The target is a heavy metal response regulator from Pseudomonadota, possibly a single domain of it.

Target sequence: MRLELTAKEFSLLSVLARRQGEILSKTSIAEMVWDINFDSDANVVEVAIKRLRAKLDGPHEQKLLHTIRGMGYVLENRGAD

Starting antibody Fv, with heavy chain (HC) and light chain (LC) each numbered sequentially: VH: QVQLVQSGAEVKKPGSSVKVSCKASGGNISKLVISWVRQAPGQGLEWMGWILGFGNFTNYAQKFQGRVIITADESSNTAYMELNSLKSEDTAVYYCAKLRVDLGPRGRGGIAFYLDIWGQGTMVTVSS VL: DIVLTQTPLSLPVSLGDQASISCRSSQSLLDSDGNNALHWYLQKPGQSPKLLIYKASNRASGVPDRFSGSGSGTDFTLKISRVEAEDLGVYFCSQNLPVVIFTFGAGTKLELK

In silico complex, binder last:
Amino acid sequence: MRLELTAKEFSLLSVLARRQGEILSKTSIAEMVWDINFDSDANVVEVAIKRLRAKLDGPHEQKLLHTIRGMGYVLENRGAD
Amino acid sequence: QVQLVQSGAEVKKPGSSVKVSCKASGGNISKLVISWVRQAPGQGLEWMGWILGFGNFTNYAQKFQGRVIITADESSNTAYMELNSLKSEDTAVYYCAKLRVDLGPRGRGGIAFYLDIWGQGTMVTVSS
Amino acid sequence: DIVLTQTPLSLPVSLGDQASISCRSSQSLLDSDGNNALHWYLQKPGQSPKLLIYKASNRASGVPDRFSGSGSGTDFTLKISRVEAEDLGVYFCSQNLPVVIFTFGAGTKLELK
């Protein structure tokens, strides 16, 4: 499955994969992948997650990158078949 | 500490296929990005592709698209590179290497991508 | 496609010499964070390549300070202030733009005169 990712998207995917199964908060992801001093980056994590999810899962096969309301995001292969 | 150990040397005829293995230890293959790079005798390095073990997401160099298949098997903790329709110019040492995503210190930025751990190499000889 | 051109392809030296190796990219390697996506590897005789310099100027762990990288955008240089026997081998520059699509220069063989 071929992916064309930006540097930030690839870094995000790598962090999520390294810690697969672990729920990572928006704040933790921002700290690990983005420079927290960027004033324009208030919602950058949410935008990057949306873009990455679209590339990984697609609308009808969203089974890898999960949003856990109130907690964050997790990359997990739950065997959707 | 992650280590990568590759399968042994192979001799192949033109038109056949080869499948080189790269076993990881000290880490889980599903959490790694593994690149494959080859080096023909007396020549430079040529990147072939990478795989993210989680989900088997791949990216192949254009030159190898359609001939190379890179896979990862979590149960054996091993990545594989298969090259089809071999020609004599495919004679080379084939390396697997772990891609490091270096995020840098908090507050400094500076993401870097490089190959920090390399397997020992697998010589594949294609002779007619 | 990004092409990396290394010069020279062979660099004969005496021990103790200063050595300088050039890598020129067909496109700017400056990423959106202001970092140069240009890395240097050393392959000693009979060994796998090993990371030497990342992001143009940062030495990898364990790399002696006689190695330095410089440059930005399209033109990059690796310098060795005093060549030692263990520095002999082939030096490759490498880039990963677009993201994580690696290409390598042809290599520069550092060898004794």

All structures and effects described here come from computation, and none has been measured by experiment.

Q: HC Thr58, in CDR-H2, makes a backbone-to-backbone hydrogen bond with target Met1. Assess whether HC T58M is predicted to damage binding.

A: It isn't; predicted binding improves, and this candidate becomes the incumbent. HC Met58 keeps that bond, adds a backbone bond to target Leu3, and lies against target Met1 and Arg2. The longer, flexible side chain probably helps hold the target's N-terminal segment alongside the loop.

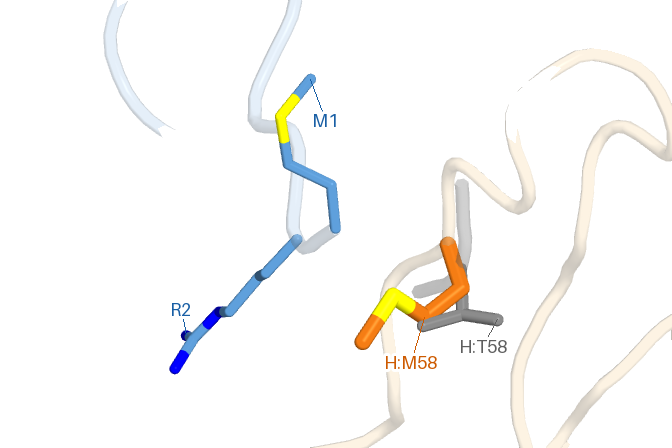
HC T58M beside target Met1 and Arg2, with the old side chain in gray, the new one in orange and target residues in blue. These views use one predicted model apiece and draw its polar contacts as dashes; the text counts only contacts that most of the models share.

Q: HC Ser30, in CDR-H1, hydrogen-bonds to target Gln20, and HC Trp50, in CDR-H2, rests against target Phe10. Tag the predicted binding of the HC S30M plus W50F candidate as better, worse or tied.

A: Worse. HC Phe50 still meets Phe10, but HC Met30 finds no lasting partner, and HC Met58 loses its links to target Arg2 and Leu3. The lost serine hydroxyl or the smaller ring could each be responsible.

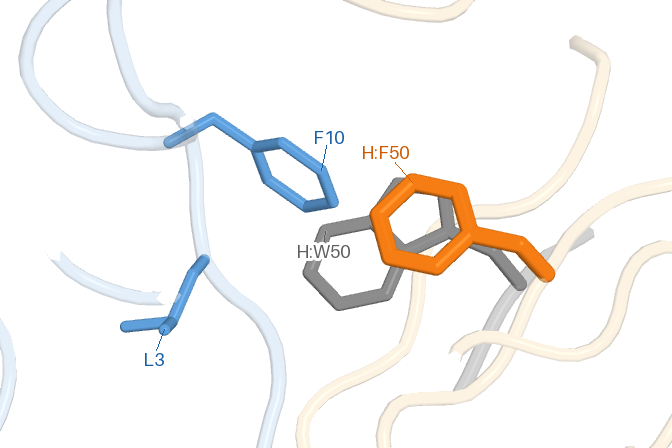
HC W50F with target Leu3 and Phe10.

Q: HC Phe54, in CDR-H2, sits among target Gln20, Leu64, Leu75, Glu76 and Asn77. Is the HC F54W candidate predicted to bind more strongly?

A: No, it appears to bind more weakly. Tryptophan gains a hydrogen bond to Gln20 but loses touch with Leu64 and Asn77, and the backbone bond from HC Ser30 to Gln20 disappears. The larger ring probably fits this site less well.

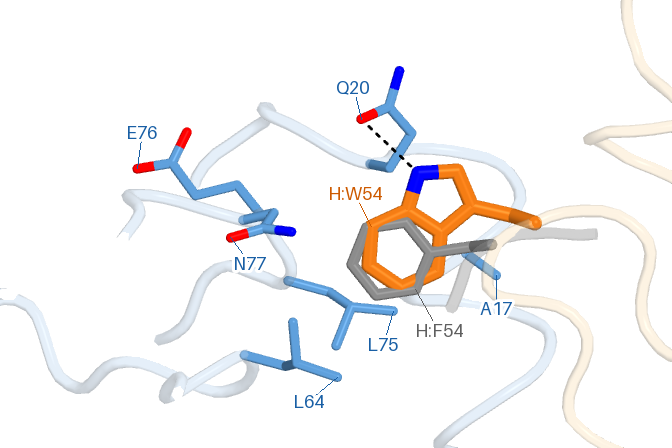
HC F54W with target Ala17, Gln20, Leu64, Leu75, Glu76 and Asn77.

Q: HC Ser30 bonds to target Gln20, while HC Phe113, in CDR-H3, contacts Ala7 and Phe10 on a target helix. Could you tell me whether HC S30G with F113M improves the predicted affinity?

A: No, predicted affinity drops. The candidate cannot be placed reliably on the target, so its contacts are unknown. It gives up both a hydroxyl and an aromatic ring, and either loss might matter.

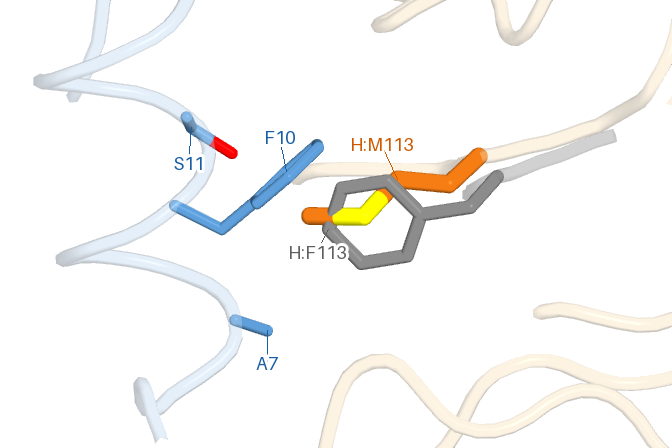
HC F113M with target Ala7, Phe10 and Ser11.

Q: The ring of HC Phe54 touches target Leu64 and Leu75 and their polar neighbors. Would you let me know whether HC F54Y is predicted to improve on the incumbent?

A: No, it is a step backward. Tyrosine keeps most of the packing and adds hydrogen bonds to the backbone of target Glu76 and Asn77. Those bonds may not repay the cost of stripping water from a hydroxyl in a partly nonpolar site.

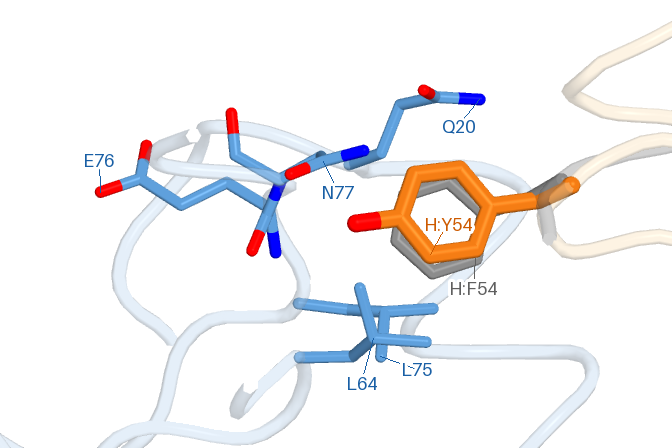
HC F54Y with target Gln20, Leu64, Leu75, Glu76 and Asn77.

Q: HC Arg106, in CDR-H3, forms a salt bridge with target Glu31 in the starting model but only grazes target Asp35 in the incumbent. Is HC R106N bad news for predicted binding?

A: No, it is neither good nor bad, and the incumbent stays. HC Asn106 makes no persistent contact. The arginine apparently contributes little, so its earlier salt bridge may not be a dependable feature.

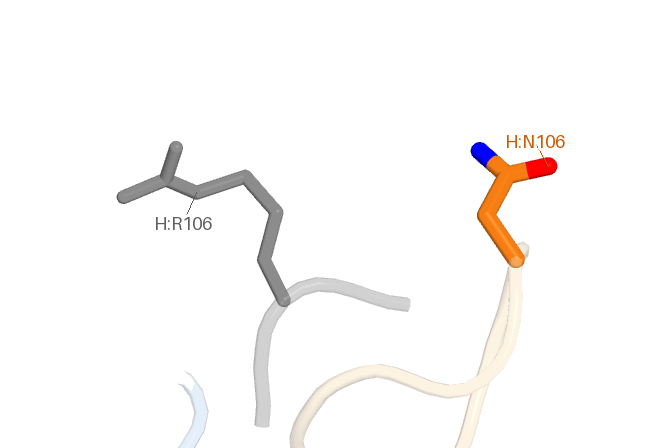
HC R106N, with the old binder laid onto the new pose and no target residue near enough to draw.

Q: HC Phe54 reaches from target Gln20 across to Leu64 and the stretch from Leu75 to Asn77. Assess whether HC F54V is predicted to damage binding.

A: It isn't; predicted binding is about the same, and the mutation is not kept. Valine touches only Gln20, and HC Met58 loses contact with target Arg2. The contacts do not explain the tie, though valine's purely nonpolar character may make it tolerable.

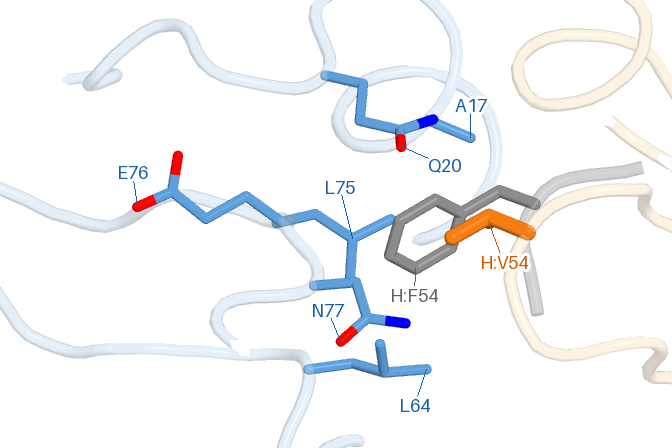
HC F54V with target Ala17, Gln20, Leu64, Leu75, Glu76 and Asn77.

Q: HC Phe113 lies against target Ala7 and Phe10. Tag the predicted binding of the HC F113G candidate as better, worse or tied.

A: Worse. Glycine has no lasting contact with the target. HC Ile111 picks up target Ala7, but HC Val33 loses target Phe10 and HC Val101 loses target Ser11. The ring probably both covers the helix and supports the binder side chains around it.

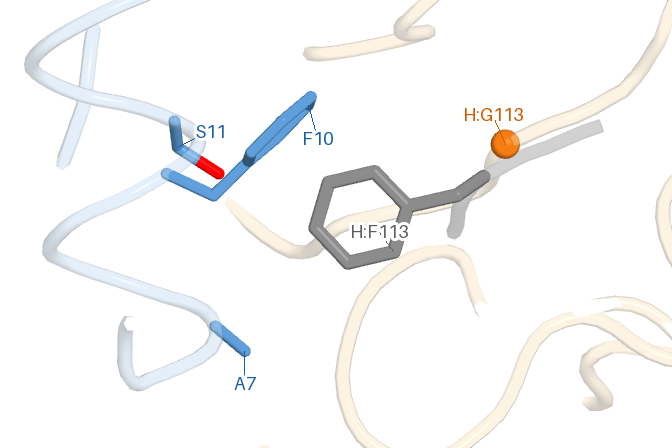
HC F113G with target Ala7, Phe10 and Ser11.

Q: In CDR-H2, HC Phe54 occupies the site by target Leu64 and Leu75, and HC Asn56 shares a backbone hydrogen bond with target Met1. Is the HC F54V plus N56Y candidate predicted to bind more strongly?

A: No, it appears to bind more weakly. HC Val54 touches Gln20 and Leu75, HC Tyr56 merely brushes Met1, and HC Met58 loses target Arg2. Since F54V alone ties, N56Y is the likelier cause, at least in this pairing. Asparagine may favor a loop shape that permits the backbone bond.

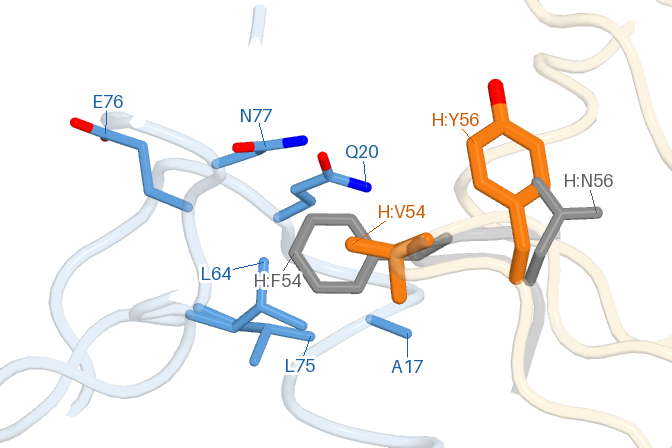
HC F54V and N56Y with target Ala17, Gln20, Leu64, Leu75, Glu76 and Asn77.

Q: HC Val33, in CDR-H1, touches target Phe10, and HC Phe54 touches the patch around target Leu75. I'd be obliged to know whether HC V33Q with F54R improves the predicted affinity.

A: No, predicted affinity drops sharply, and no trustworthy binding arrangement emerges. Both mutations put polar groups against nonpolar target side chains, which is plausibly costly, but their shares cannot be separated.

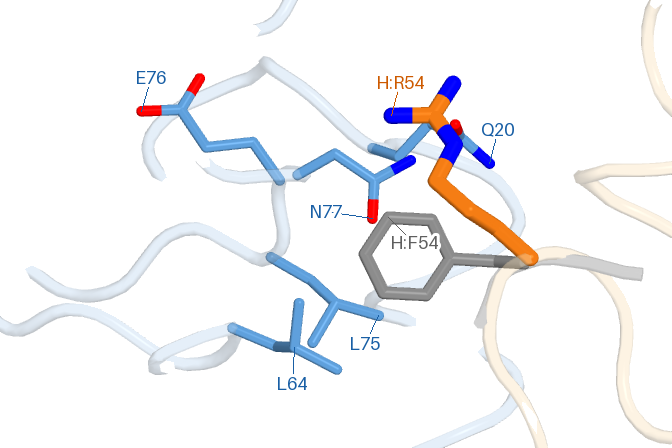
HC F54R, with the candidate laid onto the earlier design's pose, beside target Gln20, Leu64, Leu75, Glu76 and Asn77.

Q: LC Val100, in CDR-L3, also rests against target Phe10. Would you kindly say whether LC V100P is predicted to improve on the incumbent?

A: Yes, it is an improvement, and the new incumbent carries it along with HC T58M. Proline keeps the Phe10 contact, while HC Val101 loses Phe10 and HC Phe113 loses target Ala7, so the contacts do not account for the gain. Proline may stiffen the loop in a suitable shape while offering a nonpolar face to the aromatic ring.

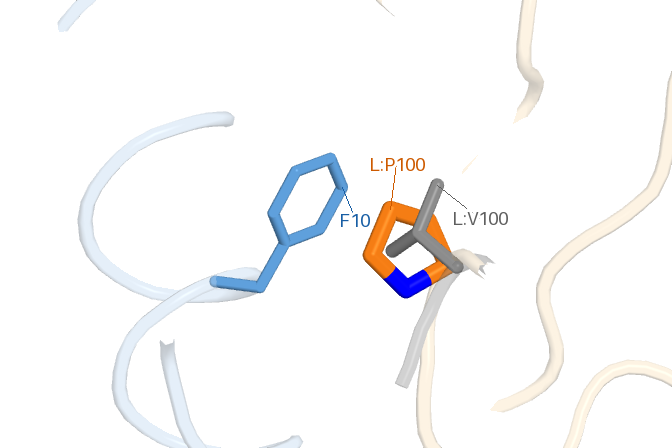
LC V100P with target Phe10.

Q: HC Phe54 still sits among target Gln20, Leu64, Leu75, Glu76 and Asn77. May I ask whether HC F54Q is bad news for predicted binding?

A: Yes, it is very bad news, and the complex can no longer be modelled with confidence. An amide is probably a poor cover for the two leucines, even with polar residues nearby.

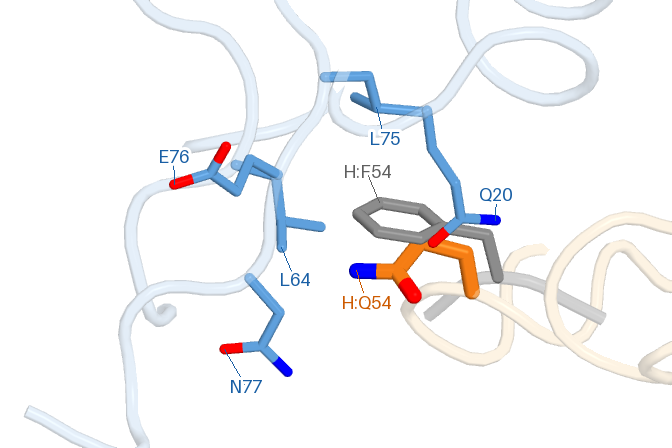
HC F54Q with target Gln20, Leu64, Leu75, Glu76 and Asn77.

Q: Consider again HC Phe54 and its site between target Gln20 and the leucines. Assess whether HC F54N is predicted to damage binding.

A: It is; predicted binding suffers greatly, again with no dependable placement. Asparagine is close in size to the tolerated valine, which suggests that polarity costs more here than lost bulk.

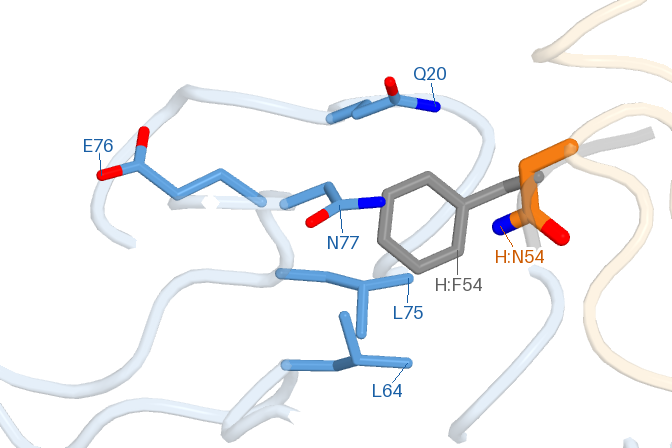
HC F54N, with the candidate laid onto the earlier design's pose, beside target Gln20, Leu64, Leu75, Glu76 and Asn77.

Q: HC Phe57, in CDR-H2, nestles among target Met1, Leu3, Leu56 and Leu64. Tag the predicted binding of the HC F57T candidate as better, worse or tied.

A: Worse, by a wide margin, and the model cannot settle how the candidate binds. These target residues form a hydrophobic cluster that a small, partly polar threonine is unlikely to fill.

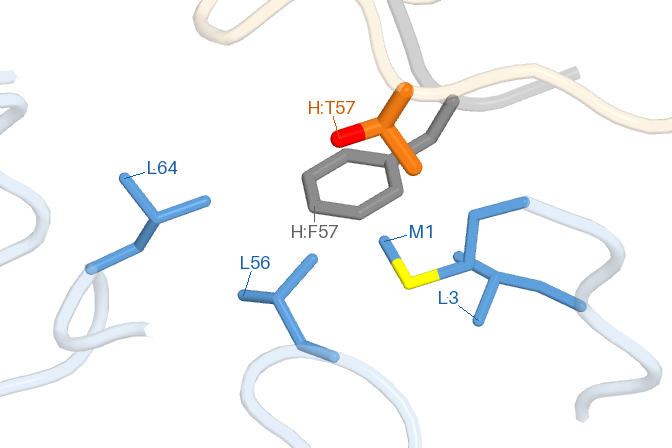
HC F57T with target Met1, Leu3, Leu56 and Leu64.

Q: HC Met58 lies along target Met1 and Arg2, with backbone bonds to Met1 and Leu3. Is the HC M58I candidate predicted to bind more strongly?

A: No, it appears to bind more weakly. Isoleucine keeps only the Arg2 contact, and the backbone bonds are gone, although HC Val101 gains contact with target Ser14. Isoleucine and the original threonine both branch close to the backbone, so an unbranched chain may suit this position better.

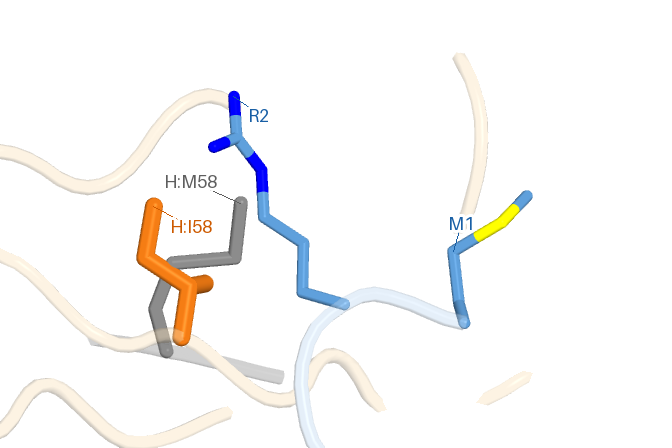
HC M58I with target Met1 and Arg2.

Q: In CDR-L3, LC Val99 touches target Ala7 and Phe10, and LC Pro100 touches Phe10. Could you tell me whether LC V99I with P100I improves the predicted affinity?

A: No, predicted affinity drops. LC Ile100 keeps Phe10, but LC Ile99 only skims target Leu5, and HC Asn59 loses its bond to the target Leu3 backbone. HC Val101 gains target Phe10 and Ser14, and HC Phe113 regains Ala7, without making up the difference. Extra bulk or the loss of proline's rigidity could be the cause.

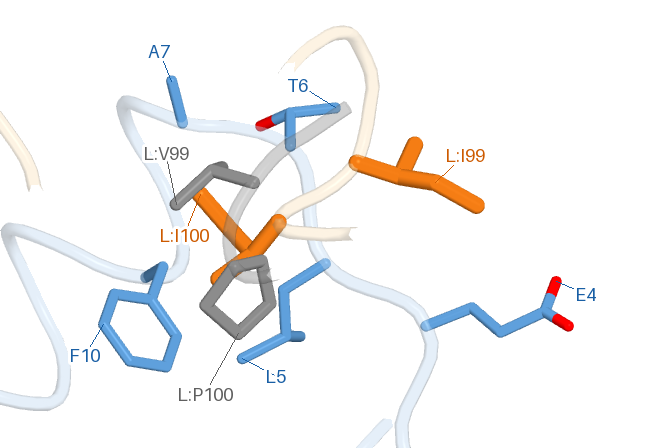
LC V99I and P100I with target Glu4, Leu5, Thr6, Ala7 and Phe10.

Q: HC Val101, in CDR-H3, is only in glancing contact with target Ser14 and Arg18, and LC Ile101, in CDR-L3, has no regular partner on the target. Is HC V101E with LC I101R predicted to improve on the incumbent?

A: Yes, it is an improvement, and both mutations are kept. HC Glu101 lies against Ser14, hydrogen-bonds to it and forms a salt bridge with Arg18, while HC Asn59 gains a hydrogen bond to target Glu4. LC Arg101 makes no lasting contact. A carboxylate plausibly suits this polar part of the helix, but neither mutation is tested alone, so the credit belongs to the pair.

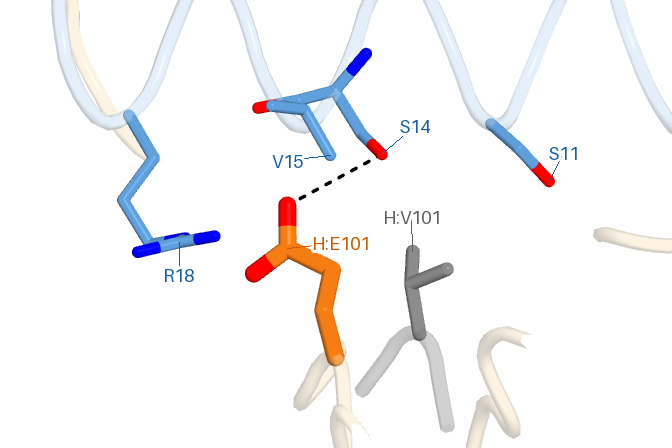
HC V101E with target Ser11, Ser14, Val15 and Arg18.

The best design overall carries HC T58M, HC V101E, LC V100P and LC I101R. It is predicted to bind far better than the starting design, with moderate confidence in the modelled interface.

Final sequence: VH: QVQLVQSGAEVKKPGSSVKVSCKASGGNISKLVISWVRQAPGQGLEWMGWILGFGNFMNYAQKFQGRVIITADESSNTAYMELNSLKSEDTAVYYCAKLREDLGPRGRGGIAFYLDIWGQGTMVTVSS VL: DIVLTQTPLSLPVSLGDQASISCRSSQSLLDSDGNNALHWYLQKPGQSPKLLIYKASNRASGVPDRFSGSGSGTDFTLKISRVEAEDLGVYFCSQNLPVPRFTFGAGTKLELK

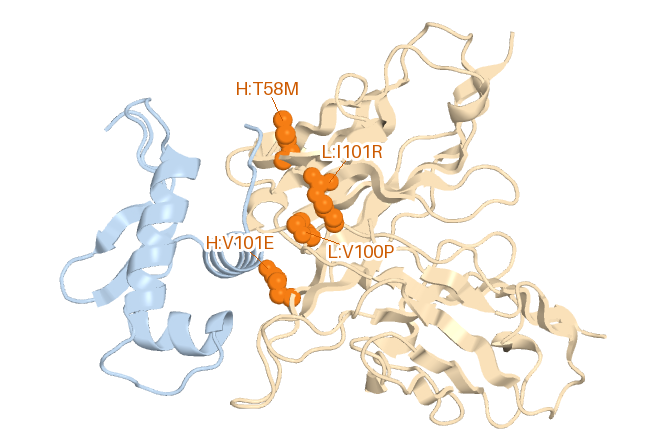
The whole final complex, with the target in pale blue, the binder in pale orange and the side chains that differ from the start as orange spheres.

The predictions favor nonpolar cover for the target's hydrophobic patches. The cluster of target Met1, Leu3, Leu56 and Leu64 appears to need a large hydrophobic residue such as HC Phe57. The neighboring site by target Leu75 takes phenylalanine at HC 54 and tolerates valine. Target Phe10 is surrounded by HC Val33, Trp50, Leu99 and Phe113 and by LC Val99 and Pro100, with the ring at HC 113 and the proline at LC 100 each supported by a single-mutation comparison.

Around these patches, the predictions favor backbone pairing with the target's N-terminus through HC Asn56, Met58 and Asn59, with an unbranched methionine at HC 58. The best model also places an acidic residue at HC 101 facing target Ser14 and Arg18, HC Ser30 against target Gln20, and LC Asp33 against target Lys8, although none of these is tested in isolation.

The changes to avoid, by these predictions, are polar groups or a larger ring at HC 54, a small polar residue at HC 57, removal of the HC 113 side chain, and mutations that disturb the pairing with target Met1 and Leu3. An added hydrogen bond is not enough by itself, as tyrosine and tryptophan at HC 54 both make new ones and are still predicted to bind more weakly.